# Fitting a nanobody to a GIY-YIG domain-containing protein

The surface this nanobody covers on its target, a GIY-YIG domain-containing protein, is a patchwork of strands, helices and loops, with hydrophobic and charged side chains side by side.

Target sequence: MEVTVYILRCSDGSYYTGLTKQEVEARVWEHNEGIYDGYTSKRRPVELVFTETYDRIIDAIARERQIKGWSRVKKEALVALAYERLPELASRKRR

Starting nanobody: EVQLVESGGGLVQPGRSLTLSCAASGFTFSDSNMGWYRQAPGKQRELVAAIVDDKLKYADSVKGRFTISRDNAKNSIYLQMNSLRPEDTALYYCAAPLKIGGIQDTYWGQGTQVTVSS

Every structure and binding outcome here is computed, not measured. Residues are numbered sequentially along each chain, without an antibody numbering scheme. All mutations are in the nanobody, and each mutant is compared with its parent, the best design so far.

## 1. Pro97Tyr

Pro97 lies in CDR3, the third binding loop, and its contacts are unknown because the starting design cannot be placed reliably on the target. What does Pro97Tyr do?

Predicted binding is stronger, and this mutant becomes the parent. Tyr97 rests against target Ile35 and Tyr36. Its ring probably covers this hydrophobic patch, though removing proline may also free the backbone.

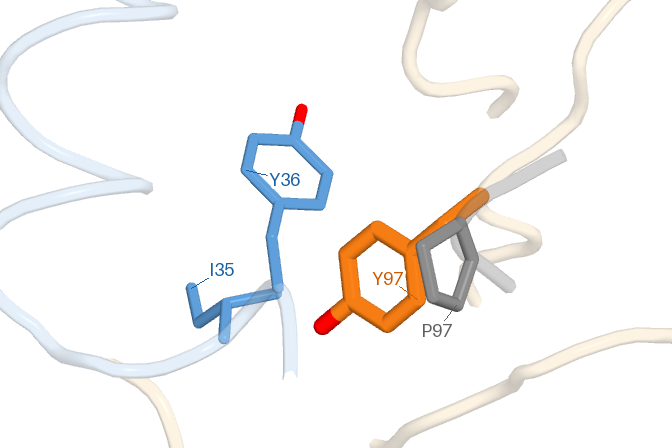
Pro97Tyr beside target Ile35 and Tyr36, with the old side chain gray, the new one orange and target residues blue. In every panel, a dashed line is a polar contact in that particular model; the text follows the consensus of the predictions, so the two can differ.

## 2. Gly102Asp and Thr106Leu

In CDR3, Gly102 grazes target Leu19, while Thr106 makes a backbone hydrogen bond to target Gln22 and a hydrogen bond to target Glu30. How do Gly102Asp and Thr106Leu fare together?

The pair is computed to be highly unfavorable, and the parent stays. No reliable binding position emerges. A charge near leucine or the loss of threonine's hydroxyl could each be responsible.

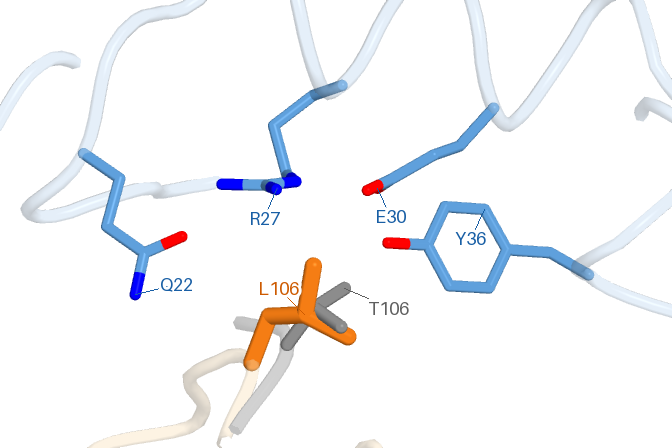
Thr106Leu laid onto the parent's pose, with target Gln22, Arg27, Glu30 and Tyr36.

## 3. Lys99Glu

Lys99 in CDR3 sits near another positive charge, target Lys68. What follows from reversing its charge with Lys99Glu?

Predicted binding is far weaker, so lysine stays. The mutant has no convincing placement. The contacts do not explain this, since simple charge pairing would favor glutamate.

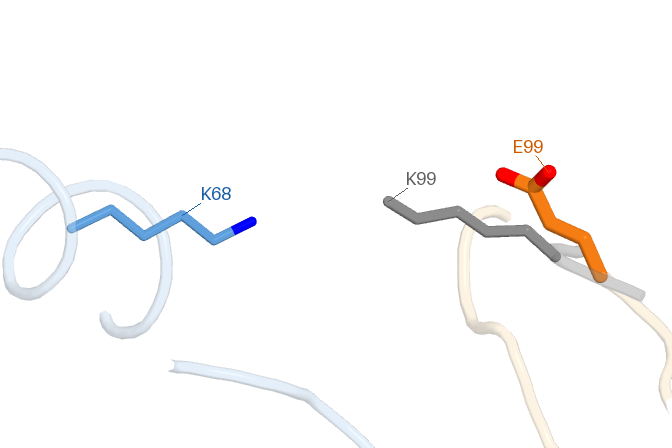
Lys99Glu with target Lys68.

## 4. Lys99Glu and Thr106Leu

Lys99 neighbors target Lys68, and Thr106 hydrogen-bonds to target Gln22 and Glu30. What happens when Lys99Glu and Thr106Leu are combined in CDR3?

This mutant is far inferior by the score and is dropped. Its position on the target is uncertain. Lys99Glu alone has a large cost, so the effect of Thr106Leu remains unknown.

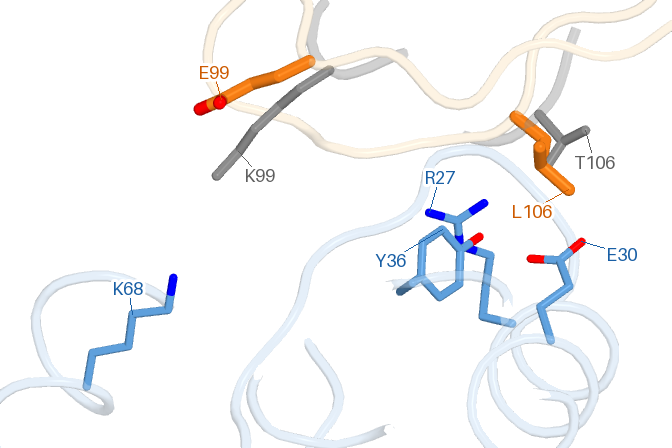
Thr106Leu and Lys99Glu with target Arg27, Glu30, Tyr36 and Lys68.

## 5. Gly102Val

Gly102 only brushes target Leu19. Does adding a branched hydrophobic side chain to CDR3 through Gly102Val matter?

Predicted binding is about the same, and the parent keeps glycine. Val102 meets target Ile61, and framework Leu47 gains contact with target Ile35. There seems to be room for valine, but extra contact need not bring a benefit.

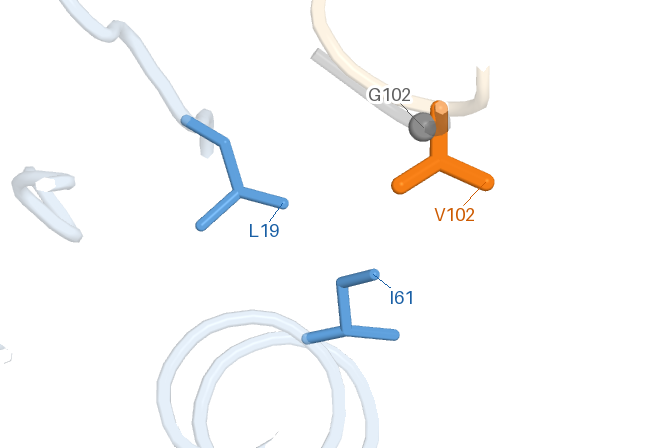
Gly102Val with target Leu19 and Ile61.

## 6. Val52Tyr

Val52 in CDR2 leans on target Ile35. How does an aromatic ring fare here, in Val52Tyr?

The mutation is expected to hurt and is set aside. The complex is no longer well defined, perhaps because tyrosine is too bulky for the space beside this target loop.

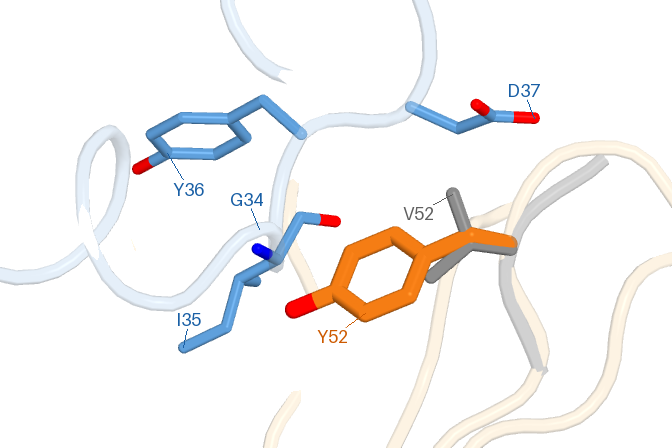
Val52Tyr laid onto the parent's pose, with target Gly34, Ile35, Tyr36 and Asp37.

## 7. Lys57His

Lys57 in CDR2 just reaches target Gly34. What is the effect of Lys57His?

Predicted binding weakens, and lysine is retained. No dependable pose results. So slight a contact explains little, although histidine gives up both lysine's reach and most of its charge.

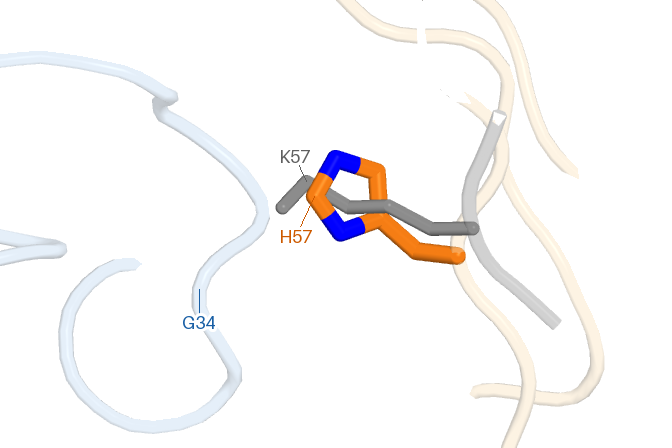
Lys57His with target Gly34.

## 8. Ile103Phe

Ile103 in CDR3 nestles among target Val3, Leu19, Thr20 and Lys21. What does enlarging it with Ile103Phe do?

The change is computed to be very unfavorable and is discarded. The nanobody cannot be positioned with confidence, suggesting that this site fits a branched aliphatic side chain better than a broad, rigid ring.

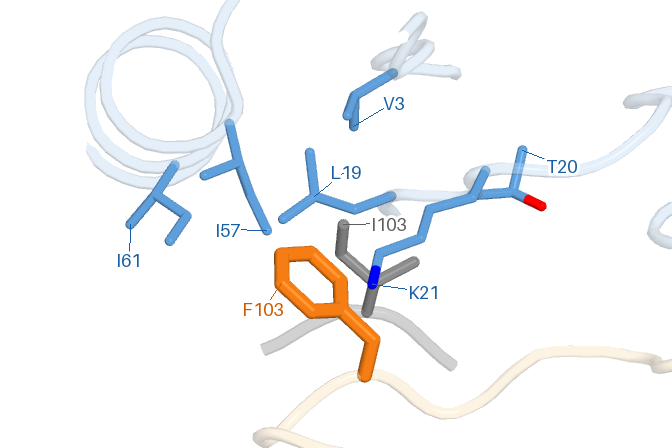
Ile103Phe with target Val3, Leu19, Thr20, Lys21, Ile57 and Ile61.

## 9. Val52Ile and Lys55Ser

In CDR2, Val52 touches target Ile35, while Lys55 has no consistent partner. How does a mutant with Val52Ile and Lys55Ser compare?

It is superior by the score, and both mutations carry forward. Ile52 still lies against target Ile35, and Ser55 makes no lasting contact. One extra carbon at position 52 may improve the fit, but neither mutation can be credited alone.

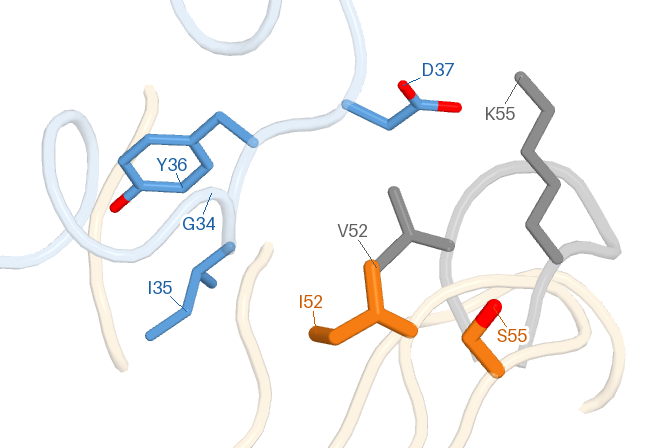
Val52Ile and Lys55Ser with target Gly34, Ile35, Tyr36 and Asp37.

## 10. Gln104Arg

Gln104 in CDR3 rests on target Tyr36. What comes of Gln104Arg, which adds length and positive charge?

Predicted binding is weaker, so glutamine remains. Arg104 keeps that contact and makes backbone hydrogen bonds with target Leu19 and Thr20, but nanobody Asp105 loses its packing against Thr20. Arginine may unsettle its neighbor.

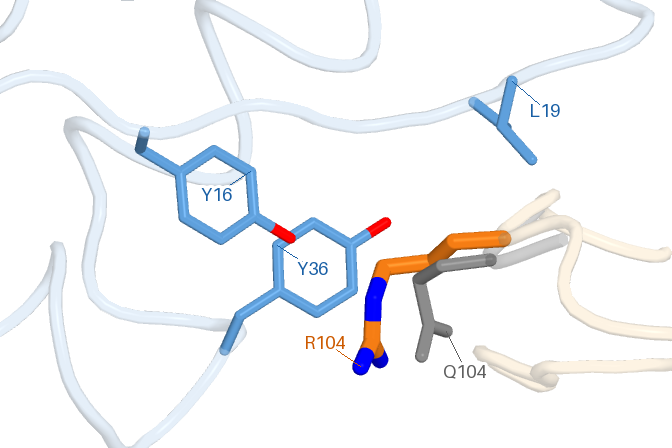
Gln104Arg with target Tyr16, Leu19 and Tyr36.

## 11. Tyr97Arg

Tyr97 in CDR3 currently covers target Ile35. How does Tyr97Arg affect the interface?

It is expected to hurt greatly, and tyrosine stays. No clear binding arrangement remains. A flexible, charged side chain is probably a poor substitute for a ring on this hydrophobic patch.

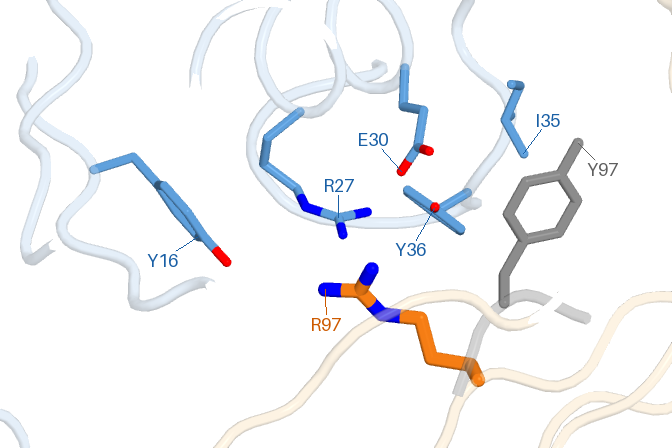
Tyr97Arg with target Tyr16, Arg27, Glu30, Ile35 and Tyr36.

## 12. Asp105Glu

Asp105 in CDR3 lies along target Thr20, Lys21 and Gln22, hydrogen-bonding to Thr20 and the Lys21 backbone and forming a salt bridge with target Arg27. What does Asp105Glu do?

Predicted binding is much weaker, leaving the parent in place. The mutant lacks a trustworthy pose. Glutamate keeps the charge, but its extra carbon likely moves the carboxylate out of register with its partners.

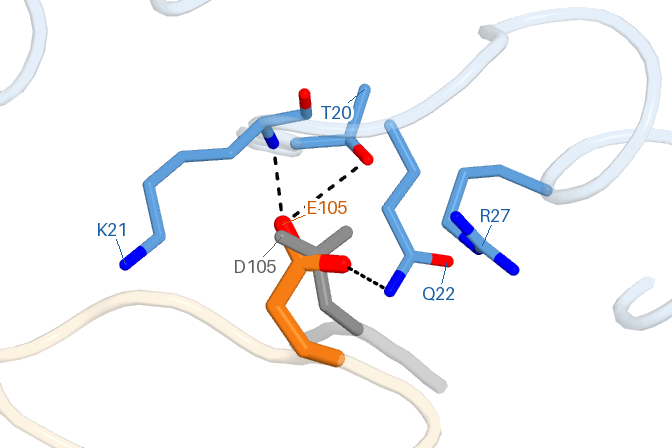
Asp105Glu with target Thr20, Lys21, Gln22 and Arg27.

## 13. Tyr107Phe

Tyr107 in CDR3 skims target Lys21. Does removing its hydroxyl through Tyr107Phe make a difference?

The mutation is computed to be roughly neutral and is not kept. Phe107 has no consistent target contact. Nanobody Gln104 gains a backbone hydrogen bond with target Leu19, while nanobody Asp105 loses packing against target Thr20. The hydroxyl appears to contribute little.

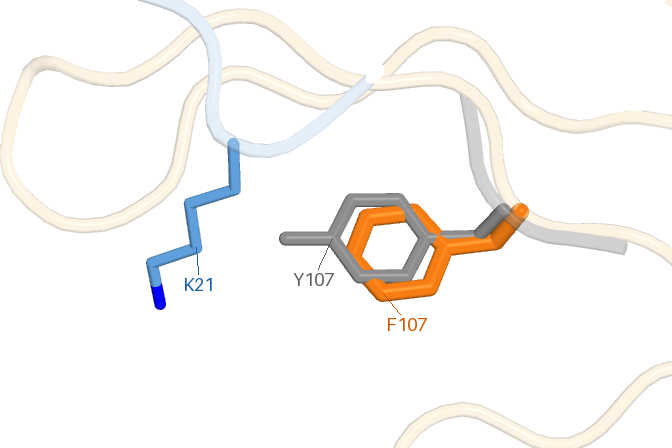
Tyr107Phe with target Lys21.

## 14. Gly101Leu

Gly101 in CDR3 makes glancing contact with target Ile61. What happens with Gly101Leu?

Predicted binding strengthens, making this the new parent. Leu101 still only grazes Ile61, but nanobody Gln104 gains backbone hydrogen bonds with target Leu19 and Thr20. Replacing flexible glycine may steady the loop against the target's strand.

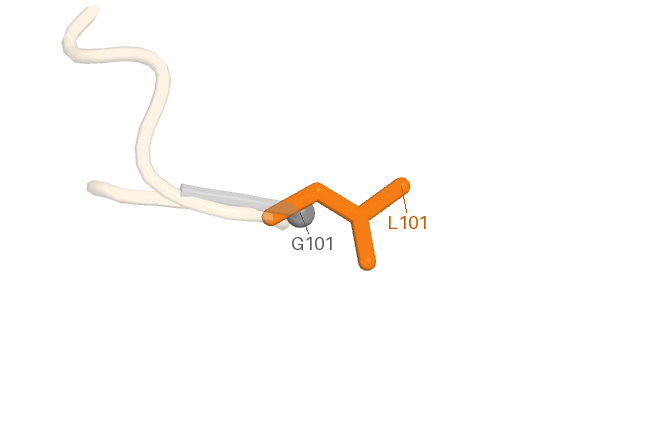
Gly101Leu, with no target residue close enough to be drawn.

## 15. Asp53Ser and Gln104Glu

Asp53 in CDR2 presses against the like-charged target Asp37. Gln104 in CDR3 touches target Tyr36 and makes backbone hydrogen bonds with target Leu19 and Thr20. How do Asp53Ser and Gln104Glu fare together?

By the score, the mutant is far inferior, and it is dropped. Ser53 hydrogen-bonds to target Asp37. Glu104 keeps glutamine's contacts, hydrogen-bonds to target Tyr6 and Tyr16, and rests against the latter. Nanobody Ile103 reaches target Ile57, while nanobody Lys57 and Lys99 approach like charges, target Arg44 and Lys68 respectively. Partly burying glutamate may cost more than its bonds repay, though this mutant alone cannot separate the two mutations.

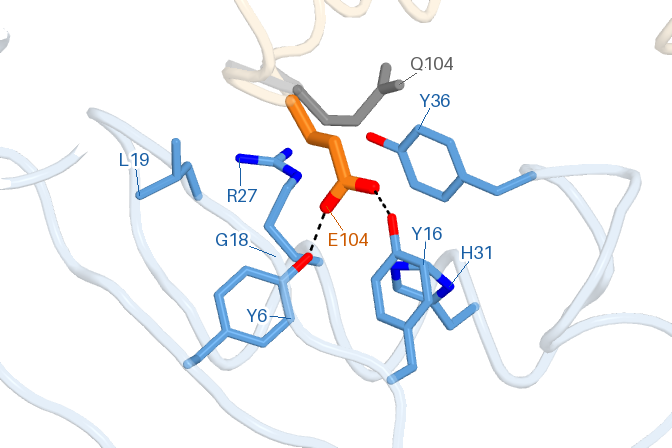
Gln104Glu with target Tyr6, Tyr16, Gly18, Leu19, Arg27, His31 and Tyr36.

## 16. Asp53Ser

The parent's Asp53 still sits against target Asp37. What does Asp53Ser do by itself?

It is expected to help and joins the parent. Ser53 hydrogen-bonds to target Asp37, plausibly replacing repulsion with attraction. This points to Gln104Glu as the source of the previous mutant's loss.

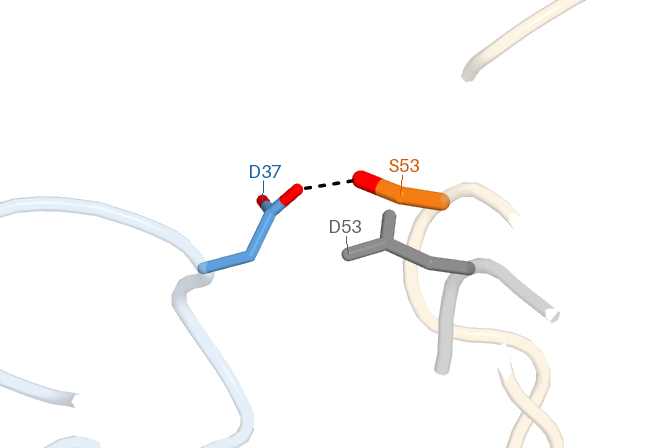
Asp53Ser with target Asp37.

## 17. Asp105His

Asp105 contacts target Lys21 and Gln22, hydrogen-bonds to target Thr20 and the Lys21 backbone, and pairs with target Arg27. What follows from Asp105His?

The mutation is computed to be strongly unfavorable, so aspartate stays. The nanobody has no assured placement. Taken with Asp105Glu, this suggests that the site needs a short side chain, probably with a negative charge as well.

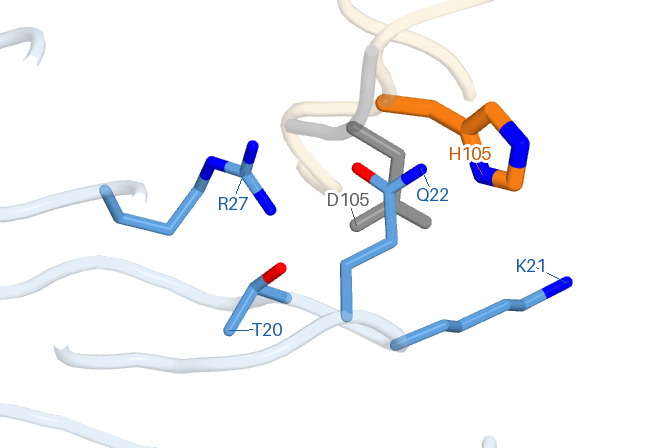
Asp105His with target Thr20, Lys21, Gln22 and Arg27.

## What this target wants from a binder

The best design is mutant 16, carrying Val52Ile, Asp53Ser, Lys55Ser, Pro97Tyr and Gly101Leu. Its predicted binding is far stronger than the starting design's, and its interface is modelled with confidence.

Final nanobody: EVQLVESGGGLVQPGRSLTLSCAASGFTFSDSNMGWYRQAPGKQRELVAAIISDSLKYADSVKGRFTISRDNAKNSIYLQMNSLRPEDTALYYCAAYLKILGIQDTYWGQGTQVTVSS

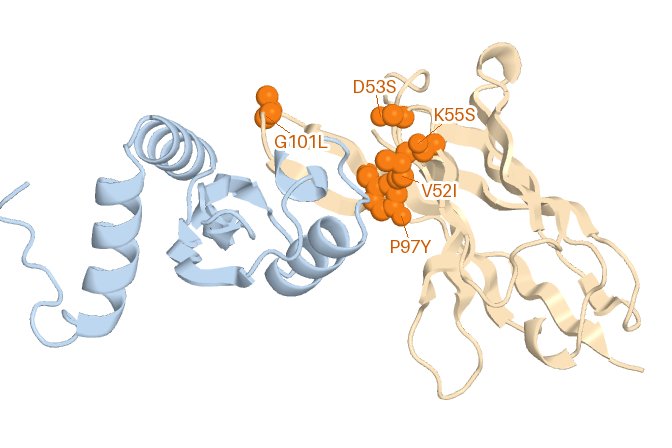
The final complex, with the target pale blue, the nanobody pale orange and side chains that differ from the start as orange spheres.

The predictions favor a CDR3 that fits closely along target Leu19 to Gln22. That means branched, hydrophobic isoleucine at 103, neutral glutamine at 104 with its backbone paired to the target's strand, and short, acidic aspartate at 105 facing target Arg27. Thr106, never mutated alone, hydrogen-bonds to target Arg27 and Glu30. Leucine is favored over glycine at 101, perhaps for loop shape.

Around target Ile35, the predictions favor an aromatic ring at 97 and a modest aliphatic side chain at 52, with a small hydrogen-bond donor at 53 for target Asp37. In the final model, nanobody Lys57 forms a salt bridge with target Glu33, Asn33 in CDR1 bonds to the backbone of target Ile35, and framework Tyr37 and Leu47 cover target Trp29.

In the nanobody, the predictions argue against aromatic bulk at 52 or 103, arginine at 97, either charge at 104, an acid at 53 or 99, histidine at 57, and even a conservative replacement of Asp105.